Side-chain substitutions in a nanobody designed against a bacterial MaoC family dehydratase

The target was a bacterial MaoC family dehydratase, or one domain of it: MTEPDTPLPTLTHTVRAAAMMPIADILRDPNPIHLDPAAVKAAGLGDRVINQGPANLAYVMNMLATAFPDHRLEQMESRFLANVRDGDTVEAGGMITAHEGDRITCDVWLNVADAGPAVKGRVTLVRR

The starting nanobody had this sequence: EVQLVESGGGLVQAGGSLRLSCVASGITISSSLMAWYRQPPGNERDWVATIIGIATNYADSVKGRFTVSRDNAKNTLYLQMNSLEPEDTATYYCWDRDRKIWGQGTLVTVSS

Co-folded model of the target and the binder:
């Protein structure tokens, strides 16, 4: 038998606007779409603040750390496909697509419940 | 000697239930990423469920009907299968991803 693609257990998180303010400070990103619903509406982007891209990647990284506590991230490629907003439930998941020696390759994603993918990516993990 | 041994398969009528067991020997599975796969007659092996620690994931076709669990004291992986359908007919295999080992499988036949 060849080695199968193995889906990973997922991690679910509810996005909170209150968490975006500290992240805006850390990233030095004053863009009001992360902080002010009126700015989001004025920009034609809906009525809920939009989560920062690096925070969306962190949900994926937390899922990987849970599944692979004895590995480290060697490489990550990602594409941002849609906005994640205050109040959204997101689900980080992945699938092992190759396991060669000390290296594991996974496809990874972040999906917004009832809306679809917000992040898609590929990672390489190596044993510590 | 390291091995995984599945049991609990058999013939069951549609709507019935079965519980599969996968007993590990020579290794401890409590920290492994474990999975159930199934191979319908004449078809490719399909993923059914994954477990690591208490976190689980299921194929869409079995969500709500099947439950994967682990008893660490008995070093055993379980698959509880409820509301069985003829399409669930397959040989069911236990997989330890960390060690890349398969069990020999247990046949489940669901009759209409």
């Amino acid at each position: 038998m060849t080695e199968p693609d193995t889906p990973l257990p997922t991690l679910t998180h509810t996005v909170r606007a209150a968490a975006m303010m500290p992240i805006a400070d850390i990233l030095r990103d004053p863009n009001p779409i992360h902080l002010d619903p009126a700015a989001v509406k004025a920009a034609g982007l809906g009525d809920r603040v939009i989560n920062q891209g690096p925070a969306n990647l962190a949900y994926v990284m937390n899922m990987l750390a849970t599944a692979f506590p004895d590995h480290r991230l060697e490489q990550m490629e990602s594409r941002f496909l849609a906005n994640v907003r205050d109040g959204d439930t997101v689900e980080a998941g992945g699938m092992i697509t190759a396991h060669e020696g000390d290296r594991i390759t996974c496809d990874v994603w972040l999906n917004v419940a009832d809306a679809g993918p917000a992040v898609k990516g590929r990672v390489t993990l190596v044993r510590r | 000697e390291v091995q995984l041994v599945e049991s609990g398969g058999g013939l069951v009528q549609a709507g019935g239930s079965l519980r599969l067991s996968c007993v590990a020997s020579g290794i401890t599975i409590s920290s492994s990423l474990m999975a159930w796969y199934r191979q319908p007659p004449g078809n490719e092996r399909d993923w059914v469920a994954t477990i690591i620690g208490i976190a689980t994931n299921y194929a869409d076709s079995v969500k709500g009907r099947f439950t994967v669990s682990r008893d660490n004291a008995k070093n055993t992986l379980y698959l509880q299968m409820n509301s069985l359908e003829p399409e669930d007919t397959a040989t069911y295999y236990c997989w330890d991803r960390d060690r890349k080992i398969w069990g020999q499988g247990t046949l489940v036949t669901v009759s209409s």

Both chains are numbered sequentially, without an antibody scheme. The site centred on the target's proline-rich N-terminal loop, from M1 to P9, which lay against the binder's framework residues Y37, R45, W47 and W102 and parts of CDR2 and CDR3. CDR2 also reached the target's helical A67, and CDR3 its strand residues I96 and H99. All structures and outcomes described here were computed, and none was measured in a laboratory. Each round modified the working design, meaning the best so far, and was judged against it.

1. The first round combined S32R in CDR1 with I52V in CDR2. S32 had no persistent contact, while I52 rested on target P9 and A67. Computed binding rose greatly, and both substitutions entered the working design. R32 found no stable partner, and V52 kept the isoleucine's contacts. Elsewhere, binder D98 gained a salt bridge to target R127, and binder N57 and W95 gained packing on target L8 and T6, respectively. The smaller valine may have let the chains settle together, but neither substitution was tested alone.

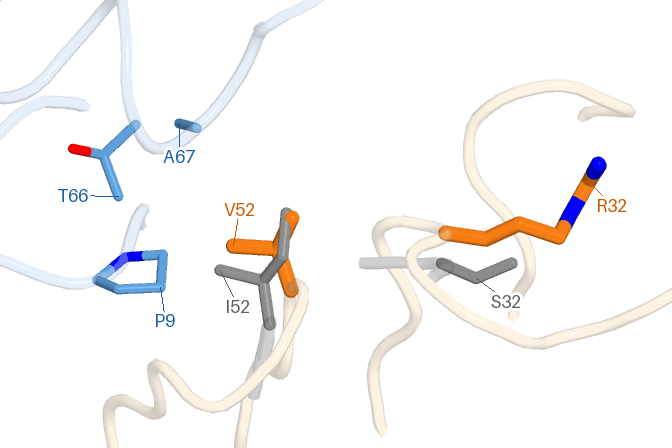
S32R and I52V with target P9, T66 and A67, showing old side chains in gray, new ones in orange and target residues in blue. Each close-up shows one of several predicted models, with close polar atoms joined by dashes; the description keeps to bonds found in a majority of the models.

2. L33W and A35I were made together in CDR1. L33 lightly brushed target T6, L8 and I96, and A35 just reached T6. The variant was a far poorer predicted binder and could not be placed reliably on the target. Both side chains grew, so crowding at either position was a plausible cause.

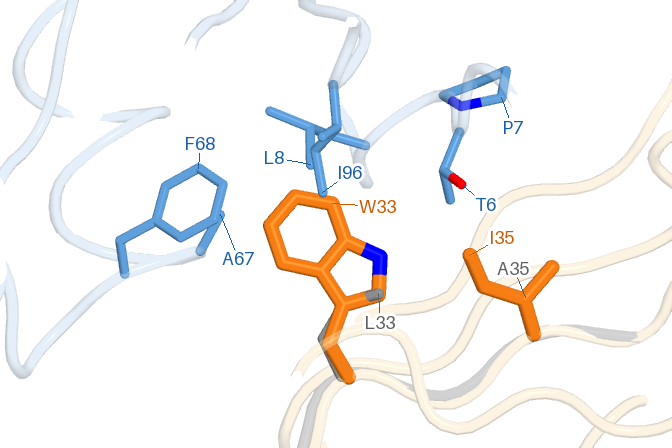
L33W and A35I laid onto the earlier design's pose, with target T6, P7, L8, A67, F68 and I96.

3. T50S altered a CDR2 threonine that hydrogen-bonded to the backbone of target P7 and packed against P9. Predicted binding was sharply reduced, and no dependable binding orientation emerged. Serine keeps the hydroxyl but lacks the methyl group, which may have supplied packing or held the hydroxyl in position.

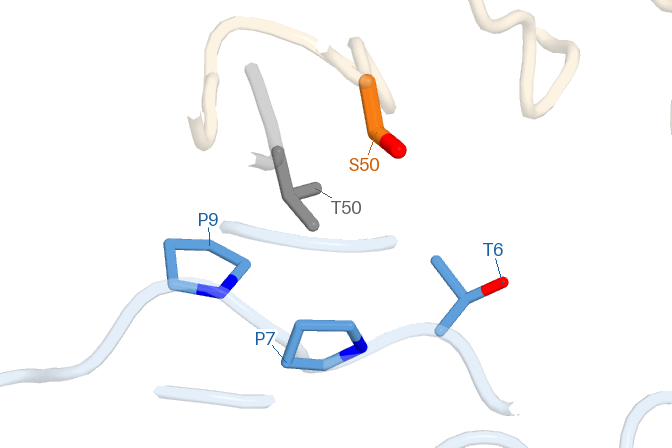
T50S with target T6, P7 and P9.

4. L33T replaced the leucine that grazed target T6, L8 and I96. This was predicted to be very damaging, and the arrangement of the complex became uncertain. A shorter, more polar residue probably suited this largely hydrophobic patch less well, however light the leucine's contacts appeared.

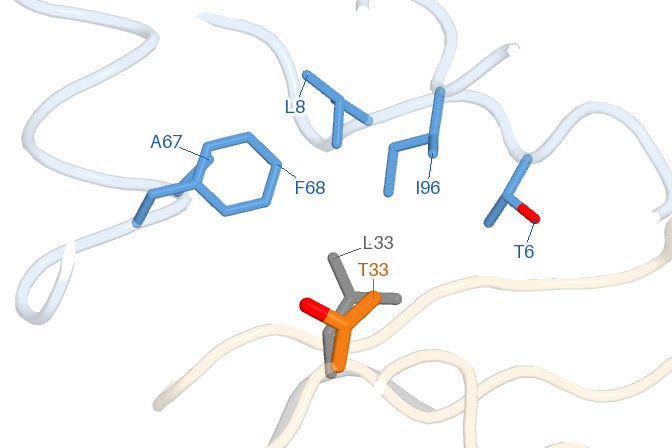
L33T with target T6, L8, A67, F68 and I96.

5. V52I restored the original residue over target P9 and A67, while I54M changed a CDR2 residue with no lasting contact. Computed binding fell steeply, leaving no trustworthy model of the complex. This was consistent with a preference for valine at binder position 52, although the methionine could equally have been responsible.

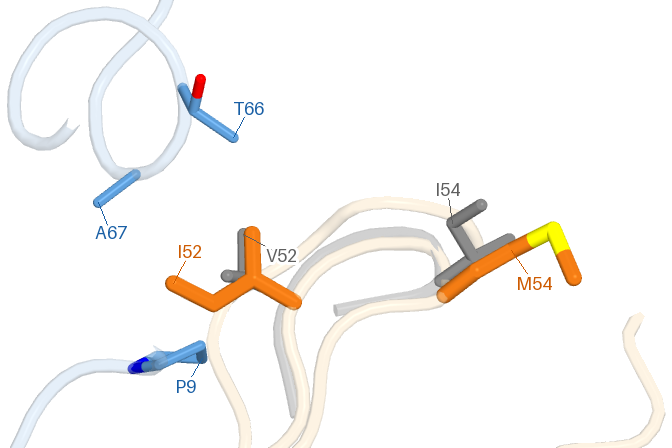
V52I and I54M with target P9, T66 and A67.

6. K100R exchanged a CDR3 lysine that lay against target H99 and hydrogen-bonded to its backbone. Predicted binding improved, and the substitution was carried forward. R100 kept the packing, lacked the hydrogen bond and formed a salt bridge to target E3, as the lysine had in the starting design. Binder W95 meanwhile traded target P4 for H99. Arginine's longer reach and broader charged group probably made E3 easier to engage.

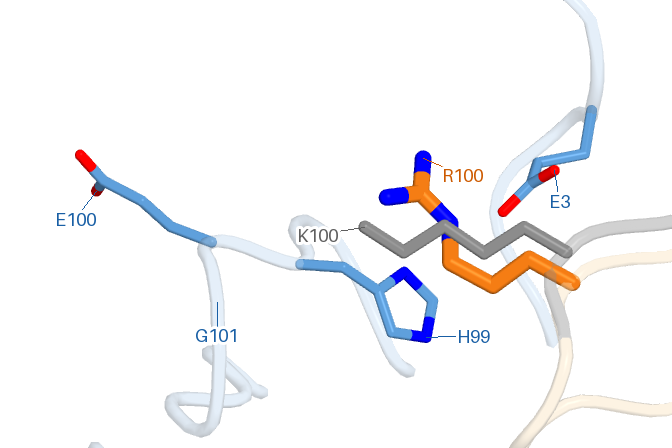
K100R with target E3, H99, E100 and G101.

7. T56L changed a CDR2 residue in marginal contact with target P9. The variant was a poorer predicted binder and was set aside. Leucine touched P9 just as faintly, so the contacts did not explain the loss.

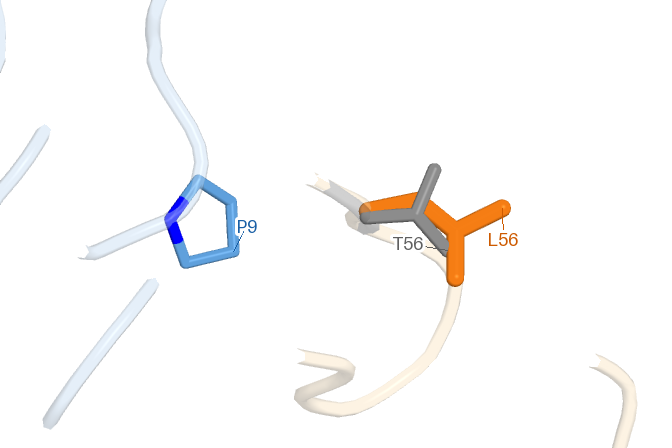
T56L with target P9.

8. R97Q replaced a CDR3 arginine that packed against target F68, I96, H99 and I104 but sat near the positively charged target R127. The substitution was predicted to be advantageous and joined the working design. Q97 still rested on I96 and made hydrogen bonds to H99, including a backbone interaction. Binder L33 gained packing on target F68, binder R100 bonded to the H99 backbone, and binder W95 returned to target P4, leaving T6 and H99. Relief of charge repulsion, together with the added hydrogen bonding, probably outweighed the lost packing.

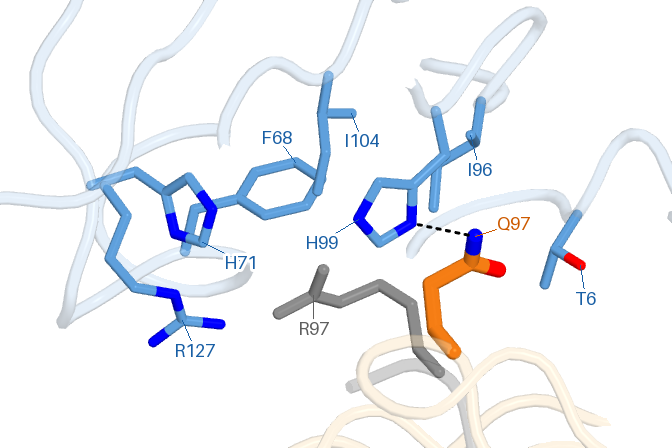
R97Q with target residues including F68, I96, H99, I104 and R127.

9. R100Y removed the arginine that formed a salt bridge to target E3, bonded to the H99 backbone and lay against both residues. Computed binding went down greatly. Y100 held no stable contact and the nanobody shifted, with binder R45 leaving target M1 and binder W95 moving from target E3 and P4 to T6. A long, positive side chain apparently helped to tie the target's loop and strand to the binder in a way that a neutral ring could not.

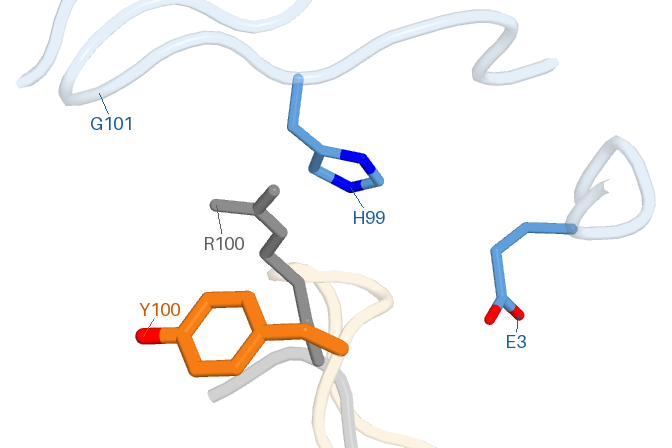
R100Y with target E3, H99 and G101.

10. W95M replaced the CDR3 tryptophan resting on target E3 and P4. Predicted binding was much reduced. M95 only skimmed E3, and packing was lost between binder R45, N57 and R100 and target M1, P9 and E3, respectively. Binder Q97 gained contacts with target T6, but binder D98 came near the similarly charged target D70. The broad, rigid indole probably supported the N-terminal loop better than flexible methionine did.

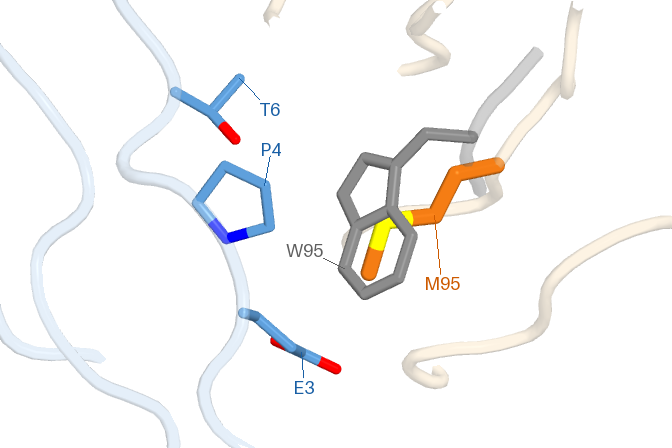
W95M with target E3, P4 and T6.

11. R99N altered a CDR3 arginine with no regular partner on the target. Predicted binding was essentially unchanged, and the working design kept R99. Asparagine also stayed clear of the target, which probably explained why it was tolerated.

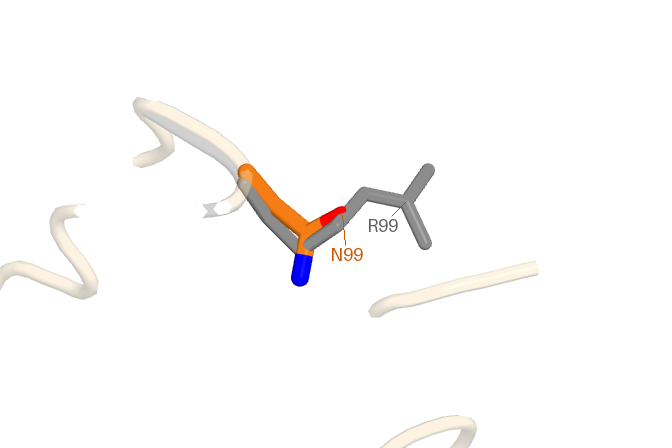
R99N, with no target residue close enough to be drawn.

12. V52F put an aromatic ring in place of the valine on target P9 and A67. The result was a much poorer predicted binder. F52 contacted target T66, A67 and P69 but no longer P9. The ring was probably too large for the valine's niche, and its new contacts did not appear to compensate.

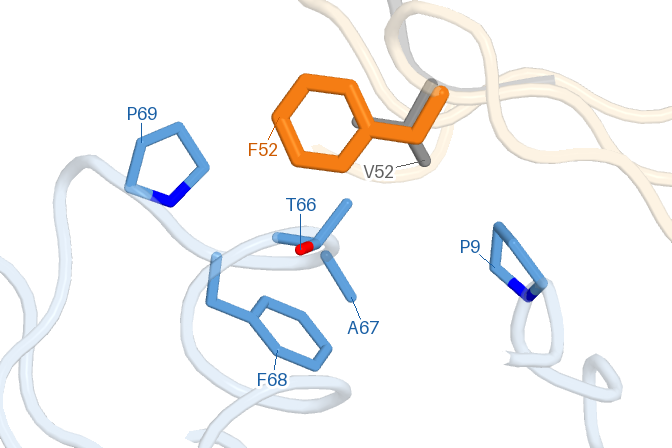
V52F with target P9, T66, A67, F68 and P69.

13. D98N neutralized the CDR3 aspartate that formed a salt bridge to target R127. Computed binding went down. N98 hydrogen-bonded to R127, and binder Y37 gained a bond to the backbone of target D5. Because aspartate and asparagine are so alike in shape, the missing charge attraction was the likely cause.

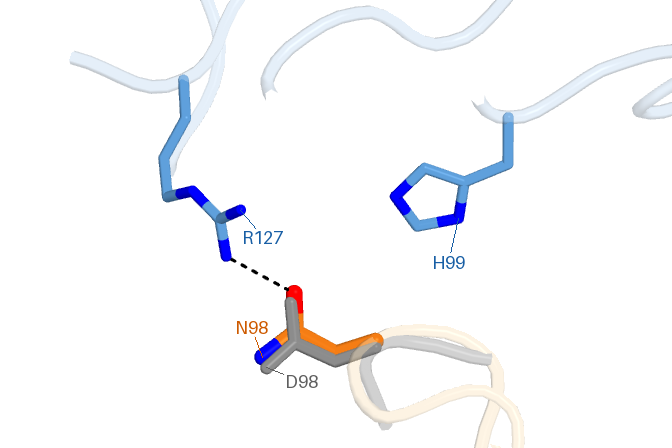
D98N with target H99 and R127.

14. A35P was paired with T50S. A35 made glancing contact with target T6, while T50 bonded to the target P7 backbone and lay against P9. The pair was predicted to be severely damaging, and the nanobody had no well-defined placement. T50S alone had done similar harm in round 3, so the proline's contribution could not be judged.

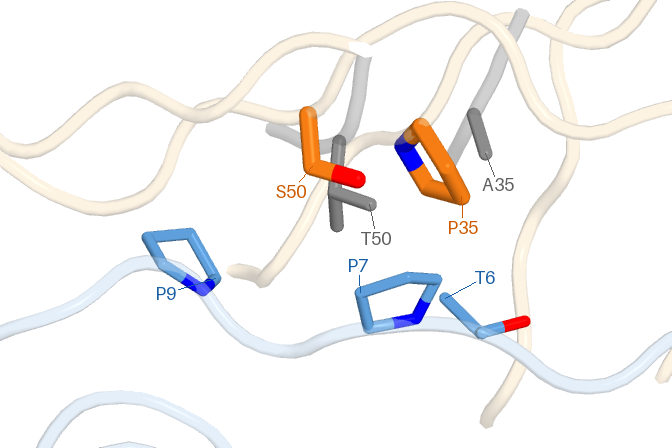
A35P and T50S with target T6, P7 and P9.

15. V52D introduced an acid where valine met target P9 and A67. Predicted binding dropped sharply, and the modelled complex was unreliable. Burying a carboxylate against these nonpolar residues would probably cost it its hydration without supplying a partner for the charge.

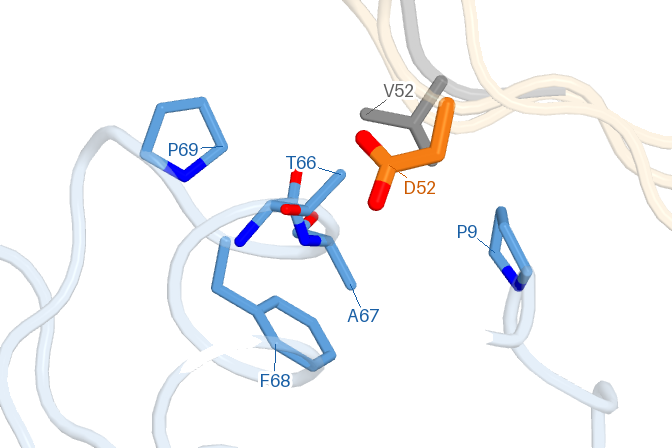
V52D laid onto the earlier design's pose, with target P9, T66, A67, F68 and P69.

16. L33K replaced the leucine that by now rested on target F68. Computed binding was far lower, and no convincing bound arrangement was found. Together with L33T, and less directly L33W, this suggested that the patch favored a hydrophobic side chain of about leucine's size.

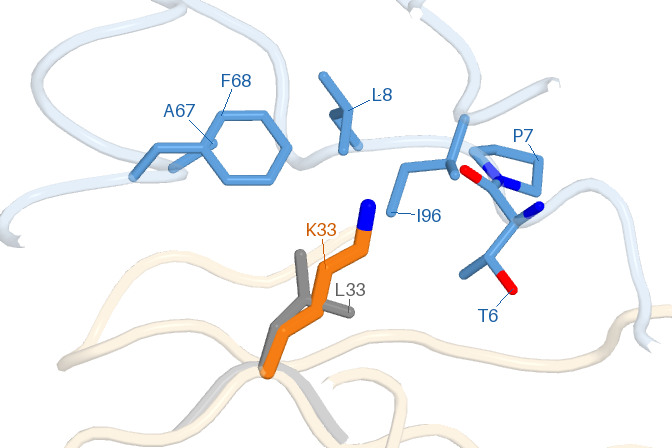
L33K laid onto the earlier design's pose, with target T6, P7, L8, A67, F68 and I96.

The best design overall was the one reached in round 8, carrying S32R, I52V, R97Q and K100R. It was a far better predicted binder than the starting nanobody, and its interface was modelled with confidence.

Its sequence was: EVQLVESGGGLVQAGGSLRLSCVASGITISSRLMAWYRQPPGNERDWVATIVGIATNYADSVKGRFTVSRDNAKNTLYLQMNSLEPEDTATYYCWDQDRRIWGQGTLVTVSS

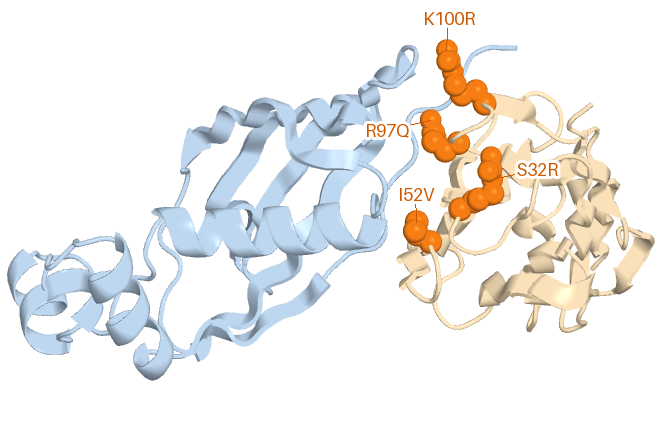
The whole final complex, with the target in pale blue, the binder in pale orange and side chains that differ from the start as orange spheres.

Overall, the predictions favored a binder that cradled the target's N-terminal loop with closely fitted side chains. These were a broad aromatic at binder position 95 against target E3 and P4, threonine at 50 against P7 and P9, a small hydrophobe at 52 between P9 and A67, and leucine at 33 against the neighbouring F68. Binder Y37, R45, W47, A55, N57 and W102 also lined the loop, but were never varied.

Around the target's strands, the predictions favored matched charges and hydrogen bonds from CDR3: arginine at binder position 100 for target E3 and H99, aspartate at 98 for R127, and neutral glutamine at 97 for I96 and H99. They disfavored a positive charge beside target R127, removal of either salt bridge, bulk or negative charge at binder position 52, polar residues at 33, leucine at 56, and the smaller replacements tried at 50 and 95.